Side-chain changes in a nanobody designed against a bacterial MIP18 family-like protein

The nanobody covered a largely helical surface of a bacterial MIP18 family-like domain-containing protein. Prolines, leucines and phenylalanines formed a nonpolar patch there, bordered by charged side chains and short stretches of loop. All structures and binding effects described here were predicted by computation, and none was measured.

Target sequence: MDLKDKVIERLKTVIDAETGMDVISMRLIKDLMITNESKVSFKFRPSSSVCPLVFPLAFKIQKAVKEIEEVKELKMVVTDHQMSEELNNLLRAD

Starting nanobody sequence: QVQLVESGGGLVQAGGSLRLSCAASGFTYKYRIIYWYRQAPGKEREWVAAILSTSGSTRYADSVKGRFTISRDNAKNTVYLQMNSLKPEDTAVYYCNVLAFDRDVPPLDYWGQGTQVTVSA

A model of the two together, with the target as the first chain:
Amino acid sequence: MDLKDKVIERLKTVIDAETGMDVISMRLIKDLMITNESKVSFKFRPSSSVCPLVFPLAFKIQKAVKEIEEVKELKMVVTDHQMSEELNNLLRAD
Amino acid sequence: QVQLVESGGGLVQAGGSLRLSCAASGFTYKYRIIYWYRQAPGKEREWVAAILSTSGSTRYADSVKGRFTISRDNAKNTVYLQMNSLKPEDTAVYYCNVLAFDRDVPPLDYWGQGTQVTVSA
Repeated sequence: MDLKDKVIERLKTVIDAETGMDVISMRLIKDLMITNESKVSFKFRPSSSVCPLVFPLAFKIQKAVKEIEEVKELKMVVTDHQMSEELNNLLRAD
Repeated sequence: QVQLVESGGGLVQAGGSLRLSCAASGFTYKYRIIYWYRQAPGKEREWVAAILSTSGSTRYADSVKGRFTISRDNAKNTVYLQMNSLKPEDTAVYYCNVLAFDRDVPPLDYWGQGTQVTVSA
């Protein structure tokens, strides 16, 4: 199983509390790319531009991908939310 | 114990002002976002404003920019919504929502009971 498949399988375990569906099935993960067999990048596009639960969900997504042993770097960018700039700042700070 | 108390609603003439308060105590998580939402009869609930407790960063819905100001007093665990230049279309029940979160712990999502704001022509 290559790294892209591992990322997708791990993200299928991340559940959106409002819908009860995983973030892959909801198509919230966009432009997933692997470089140098260790660098993961993608956009997280929340289903609602105003939902407050985007913050804990983004933390869960970040944690799930960072827990994969082969992942050495993660670039995750939140898009299309009223507070995406603030959330991206929080995600970078940790 | 988490406590969330809203106040400040009432009846005001168009062009007037009101200040809503949301006193929110008992939270131990590192991050809190305090939101104001409103819901007019027969309409969907809409987001109005937000403040991030750690940085004080604020955001506003386009419909209220320049008229409403969200602020905080961390010593009192209170967030305020100053509403100026009120219009009849601002008539709604206003809700305080507190989202407390941190890494590796389940988030806590609390809603107030709402406070009525009525703006007469």

Residues are numbered sequentially along each chain, without an antibody numbering scheme. Mutations always refer to the nanobody, and target residues are marked as such. At the start, CDR3 lay across target P52, L53, F55, P56 and F59, with CDR1 alongside and CDR2 near target M83, E86 and L90. Each variant was made from, and compared with, the best design so far.

(1) D104Y+P107L weakened the modelled interaction. In CDR3, D104 had formed a salt bridge with target K63, and P107 had rested on target P56. The variant could not be placed reliably on the target. Tyrosine lacks the charge for that bridge and leucine lacks proline's backbone constraint, so either may have been responsible.

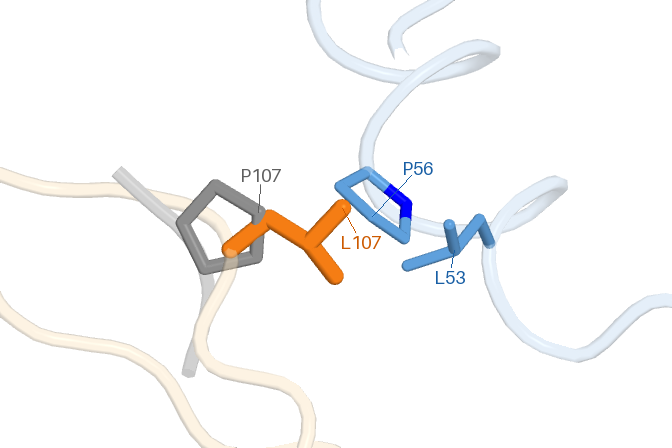
P107L overlaid on the earlier pose near target L53 and P56, with the old side chain gray, the new one orange and target residues blue. These views use one predicted model apiece and draw its polar contacts as dashes; a bond that most other predictions lack is treated as absent in the text.

(2) With L99Y+D104L, the modelled interaction became weaker. L99 of CDR3 had packed against target P52, L53 and P56. Tyrosine brought a hydroxyl to this nonpolar site, while leucine removed the charge paired with target K63. No dependable pose emerged, and the two effects could not be separated.

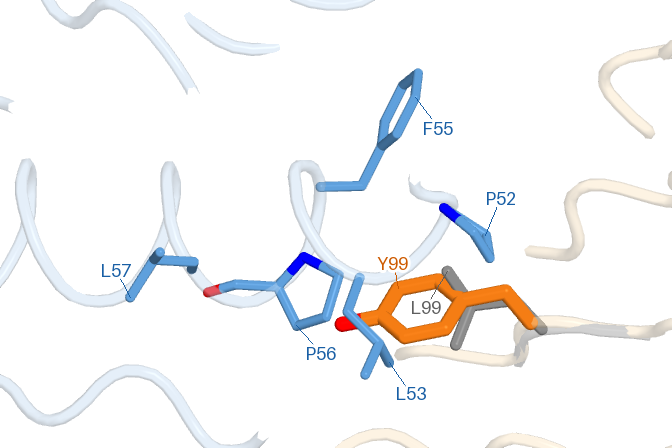
L99Y overlaid on the earlier pose near target P52, L53, F55 and P56.

(3) F101Y gave a weaker modelled interaction. F101 of CDR3 had nestled among target F55, F59 and L90, whereas the variant's placement was uncertain. The only addition was a hydroxyl, which may have been costly to bury without a hydrogen-bond partner.

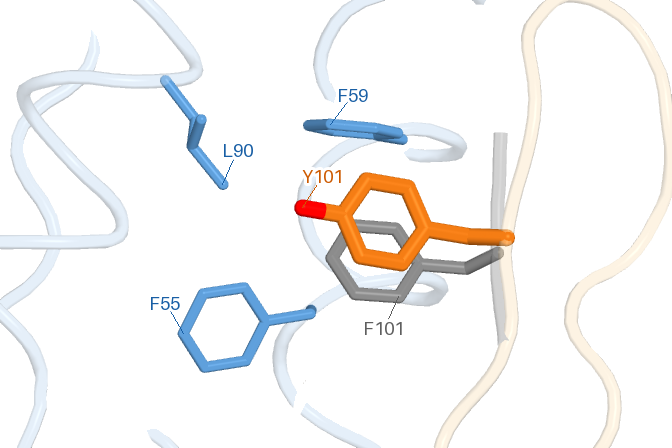
F101Y overlaid on the earlier pose near target F55, F59 and L90.

(4) T54S strengthened the modelled interaction and was carried forward. The CDR2 threonine had made no lasting contact, and serine only grazed target L90. So marginal a contact hardly explained the gain, although removing the branching methyl may have eased the loop's shape.

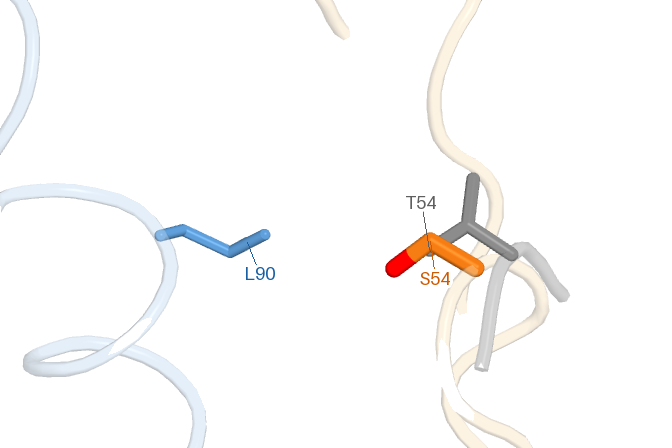
T54S beside target L90.

(5) L99F made the modelled interaction much weaker. Leucine had lain against target P52 and L53, and the variant had no trustworthy pose. Phenylalanine is also nonpolar, but its larger, rigid ring may have fitted poorly in this design.

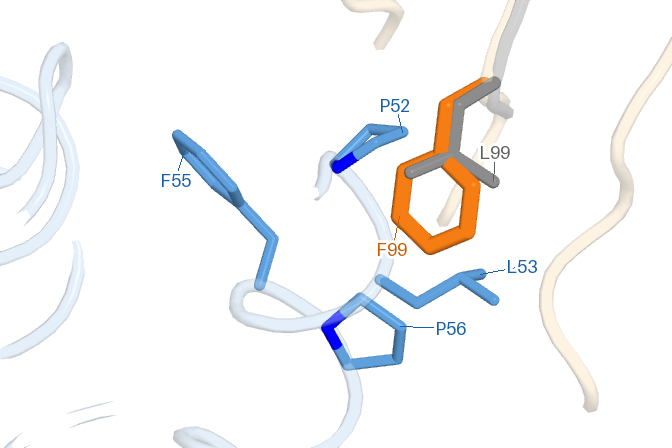
L99F overlaid on the earlier pose near target P52, L53, F55 and P56.

(6) After L52I+P107H, the modelled interaction was weaker. L52 of CDR2 had packed against target E86 and L90, and P107 against target P56. The new arrangement was unresolved. Branching closer to the backbone at 52, or losing the proline ring at 107, could have disturbed the fit.

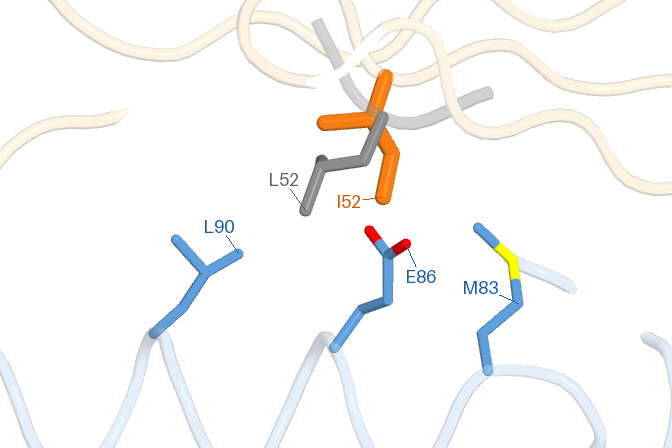
L52I beside target M83, E86 and L90.

(7) L52R+S54W greatly weakened the modelled interaction. A long, charged side chain replaced the leucine against target E86 and L90, and a bulky indole replaced the serine at the edge of target L90. Arginine could in principle pair with glutamate, but no reliable pose was found, perhaps because CDR2 became crowded.

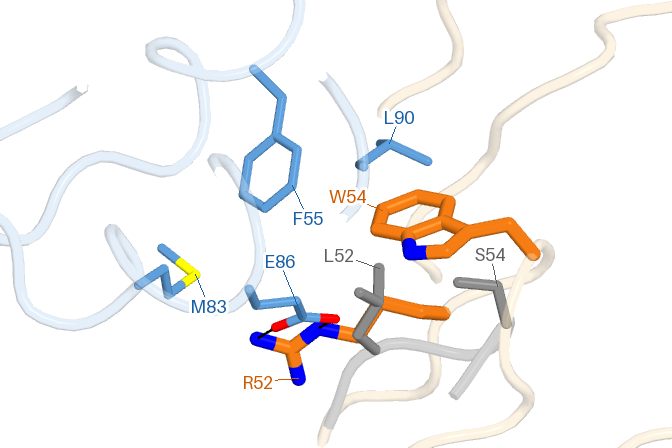
L52R+S54W beside target F55, M83, E86 and L90.

(8) D102N left the modelled interaction far weaker, with no well-defined placement. This CDR3 aspartate had only brushed target F59, too little to account for the loss. Asparagine is similar in size but neutral, so the carboxylate may have helped organize the loop.

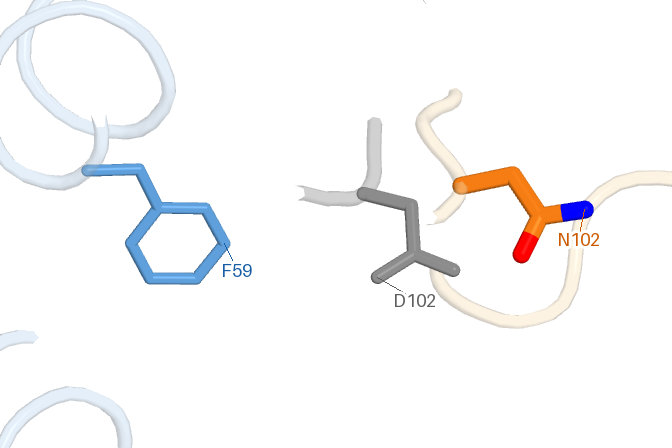
D102N overlaid on the earlier pose near target F59.

(9) With I33V, the modelled interaction grew stronger, and the mutation was retained. Valine kept this CDR1 position's contact with target F55, while nearby nanobody Y35 gained packing against target V50 and C51. The shorter side chain may have let the tyrosine settle closer.

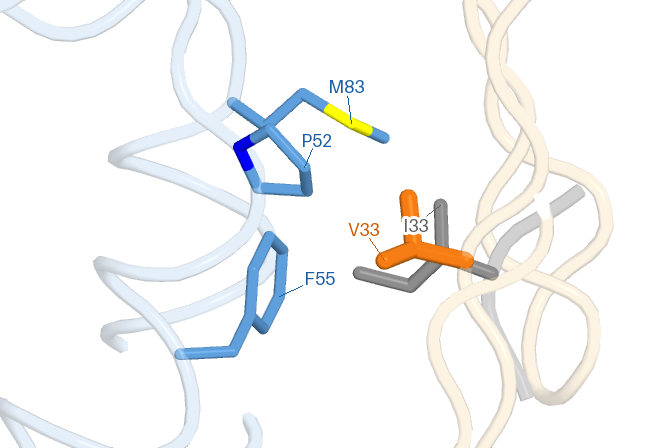
I33V beside target P52, F55 and M83.

(10) S55Q produced a weaker modelled interaction. The CDR2 serine had no persistent contact, and glutamine just reached target E86 and L90. Meanwhile, nanobody S57 lost its hydrogen bond to target E86, and Y35 lost its packing on target V50 and C51. The faint new contacts apparently did not offset these losses here.

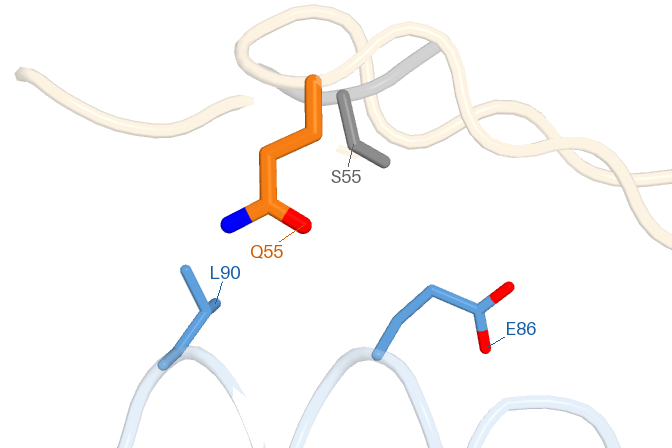
S55Q beside target E86 and L90.

(11) Y35H+P107N weakened the modelled interaction sharply. Y35 had hydrogen-bonded to the backbone of target V50 and packed against target V50, C51 and P52, while P107 had covered target P56. The variant's pose was uncertain. Histidine's shorter reach and asparagine's polarity were both plausible causes.

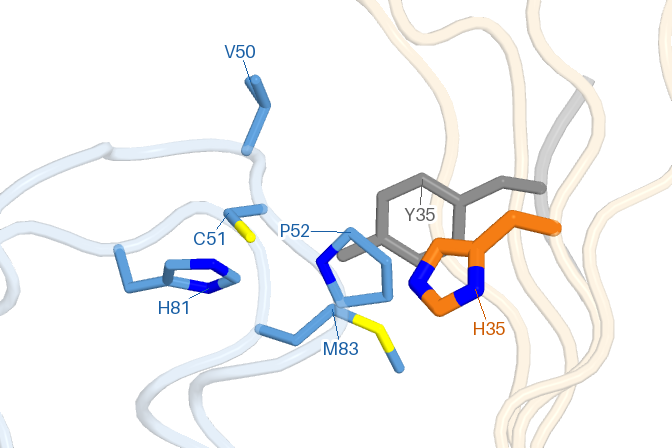
Y35H beside target V50, C51, P52, H81 and M83.

(12) L99M gave a much weaker modelled interaction. Leucine had contacted target P52, L53 and P56, but the methionine variant could not be positioned with confidence. Nonpolar character alone seemed insufficient, and a flexible, unbranched chain may have filled the site less well.

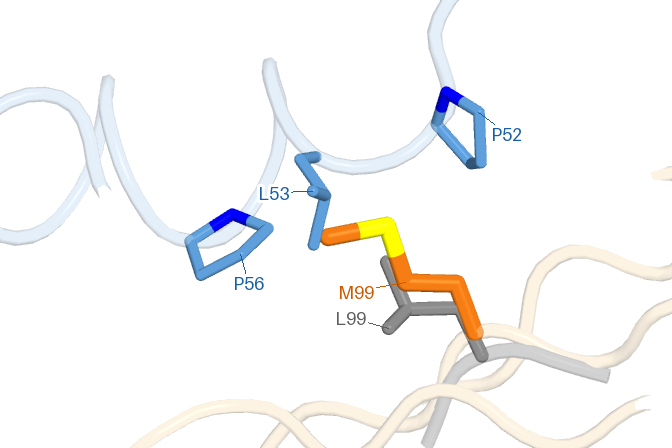
L99M overlaid on the earlier pose near target P52, L53 and P56.

(13) L99F, now alongside V33, again made the modelled interaction far weaker. Leucine's packing on target P52, L53 and P56 gave way to an undetermined pose. Shortening residue 33 had apparently not been enough to accommodate the ring.

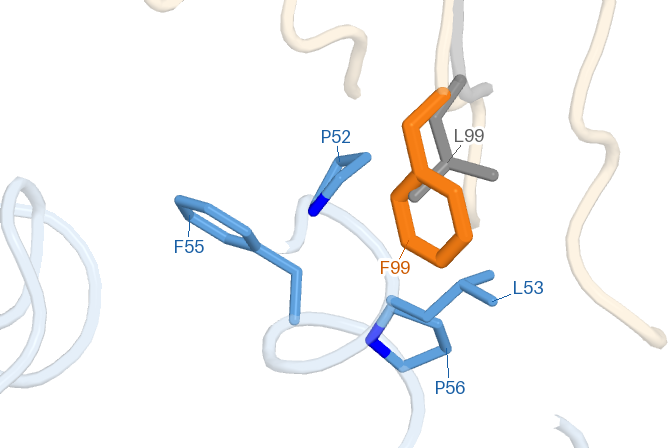
L99F overlaid on the earlier pose near target P52, L53, F55 and P56.

(14) With L108A, the modelled interaction became much weaker. Neither side chain at this CDR3 position held a contact with the target, yet nanobody Y35 lost its packing on target V50 and C51. The effect was probably indirect, with leucine supporting the nanobody's own binding surface.

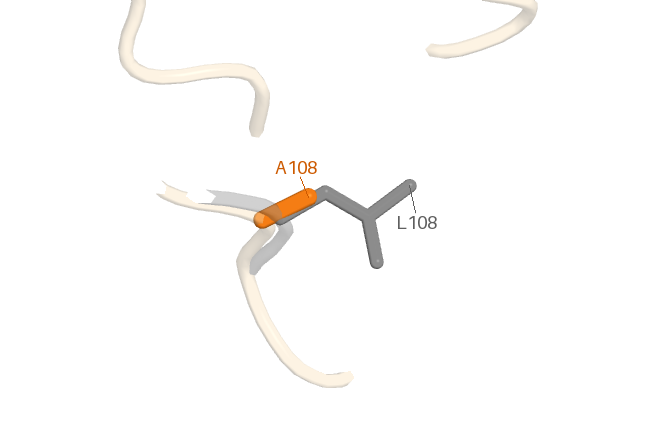
L108A, with no target residue near enough to be drawn.

(15) S57Y+L99M greatly weakened the modelled interaction and yielded no reliable pose. S57 had hydrogen-bonded to target E86, and tyrosine would hold its hydroxyl much farther out. However, L99M alone had already caused a large loss at the site formed by target P52, L53 and P56, so the effect of S57Y remained unknown.

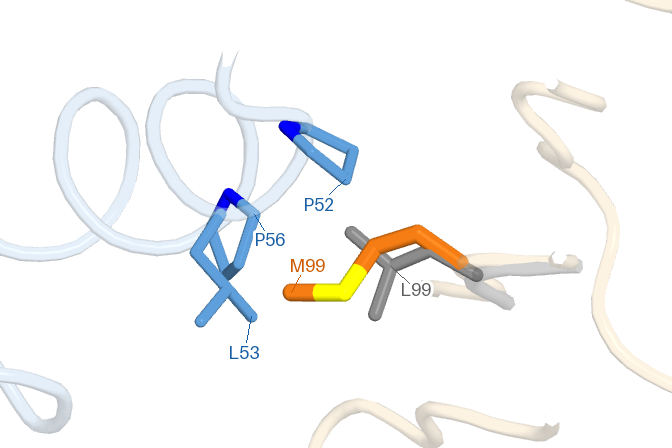
L99M overlaid on the earlier pose near target P52, L53 and P56.

(16) Y35D+S55R+R103K left the modelled interaction far weaker and the placement unclear. Aspartate replaced the ring against target V50, C51 and P52, and arginine added charge where serine had made no stable contact. In CDR3, R103 had packed on target F59, hydrogen-bonded to target Q62 and formed a salt bridge with target D94. Lysine keeps the charge but lacks the flat guanidinium group. No single mutation could be blamed.

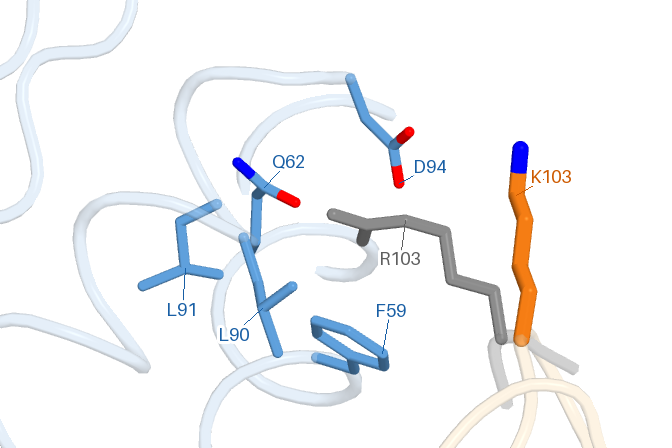
R103K overlaid on the earlier pose near target F59, Q62, L90, L91 and D94.

(17) V33I+S55Q+D109Y strengthened the modelled interaction, and all three were carried forward. The restored isoleucine reached target P52 as well as F55, and Q55 skimmed target L90. In CDR3, D109 had made no regular contact, whereas Y109 packed on target P52 and L53. Nanobody Y35 lost contact with target C51, and S57 lost its hydrogen bond to target E86. Wider coverage of the nonpolar patch plausibly outweighed these losses, though Y109 was never tested alone.

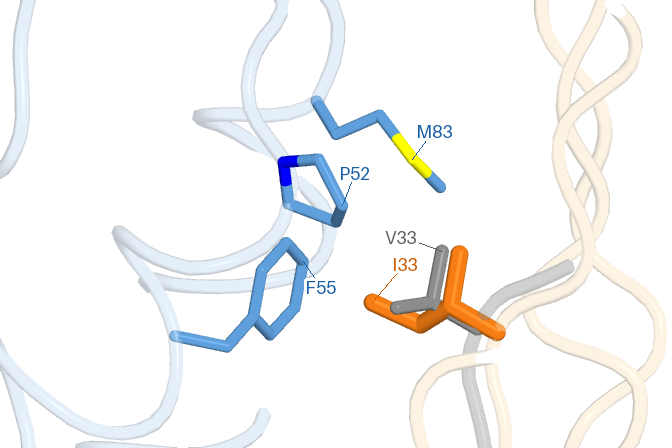
V33I beside target P52, F55 and M83.

(18) After Q55S+Y109G, the modelled interaction was much weaker. Serine gave up the light touch on target L90, and glycine removed the packing on target P52 and L53. Nanobody Y35 also lost its hydrogen bond to target V50 and its packing on target V50 and M83. This was consistent with a useful ring at 109, without isolating it.

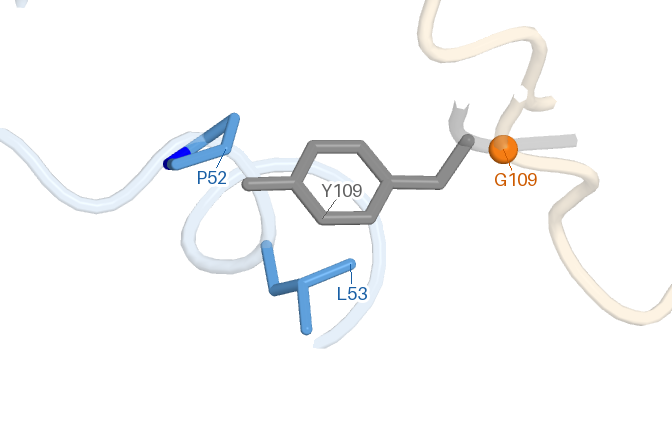
Y109G beside target P52 and L53.

(19) S53I+L99F made the modelled interaction stronger, and both were kept. Position 53 in CDR2 had no sustained contact before or after. F99 covered target P56 in addition to leucine's partners, target P52 and L53. Nanobody I33 gained target M83, and Q55 packed on target E86 and hydrogen-bonded to its backbone, while Y35 lost its contacts with target V50 and M83. Since L99F had twice been unfavorable, the ring probably depended on its new surroundings, which included I53, Q55 and Y109.

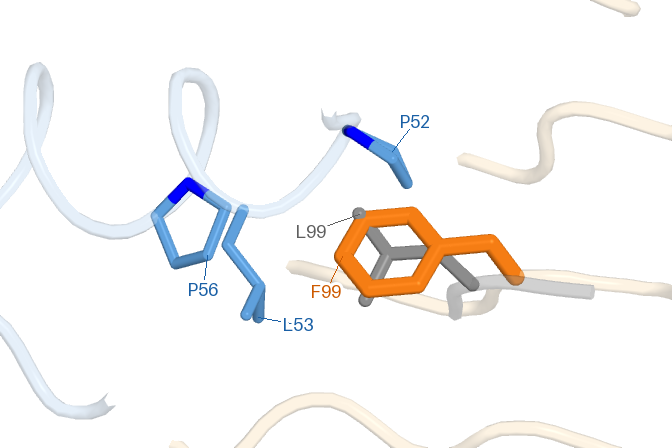
L99F beside target P52, L53 and P56.

Variant 19 was the best design overall. It differed from the start by S53I+T54S+S55Q+L99F+D109Y, and its modelled interaction was far stronger, with a confidently predicted interface.

Final nanobody sequence: QVQLVESGGGLVQAGGSLRLSCAASGFTYKYRIIYWYRQAPGKEREWVAAILISQGSTRYADSVKGRFTISRDNAKNTVYLQMNSLKPEDTAVYYCNVFAFDRDVPPLYYWGQGTQVTVSA

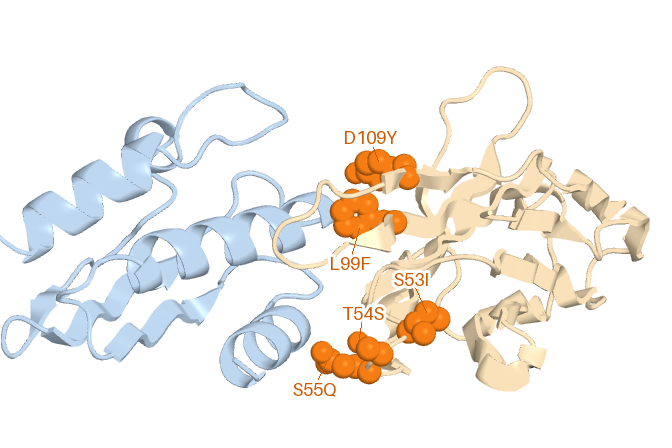
The final complex, with the target pale blue, the nanobody pale orange and side chains that differ from the start as orange spheres.

For this target, the predictions favored close nonpolar coverage of its helical patch. Nanobody F101 lay against target F55, F59 and L90, with Y31 sharing the latter two and I33 meeting target F55 and M83. Around target P52, L53 and P56, the favored residues were Y35, P107, Y109 and leucine or phenylalanine at 99, with phenylalanine preferred only in the final combination.

At the rim, the predictions favored complementary charges: nanobody D104 opposite target K63, R103 opposite target D94 and R59 opposite target E86. Nanobody L52 also packed on target E86, Q55 and S57 hydrogen-bonded to it, and Q55 reached target N89.

The predictions argued against a hydroxyl on F101, methionine at 99, neutralizing D102 and trimming L108, even though the last two residues had little or no contact with the target. Replacements of Y35, L52, R103, D104 and P107 also fared poorly, but were tested only in combinations. The preferences at 33, 55 and 99 appeared to depend on the surrounding residues.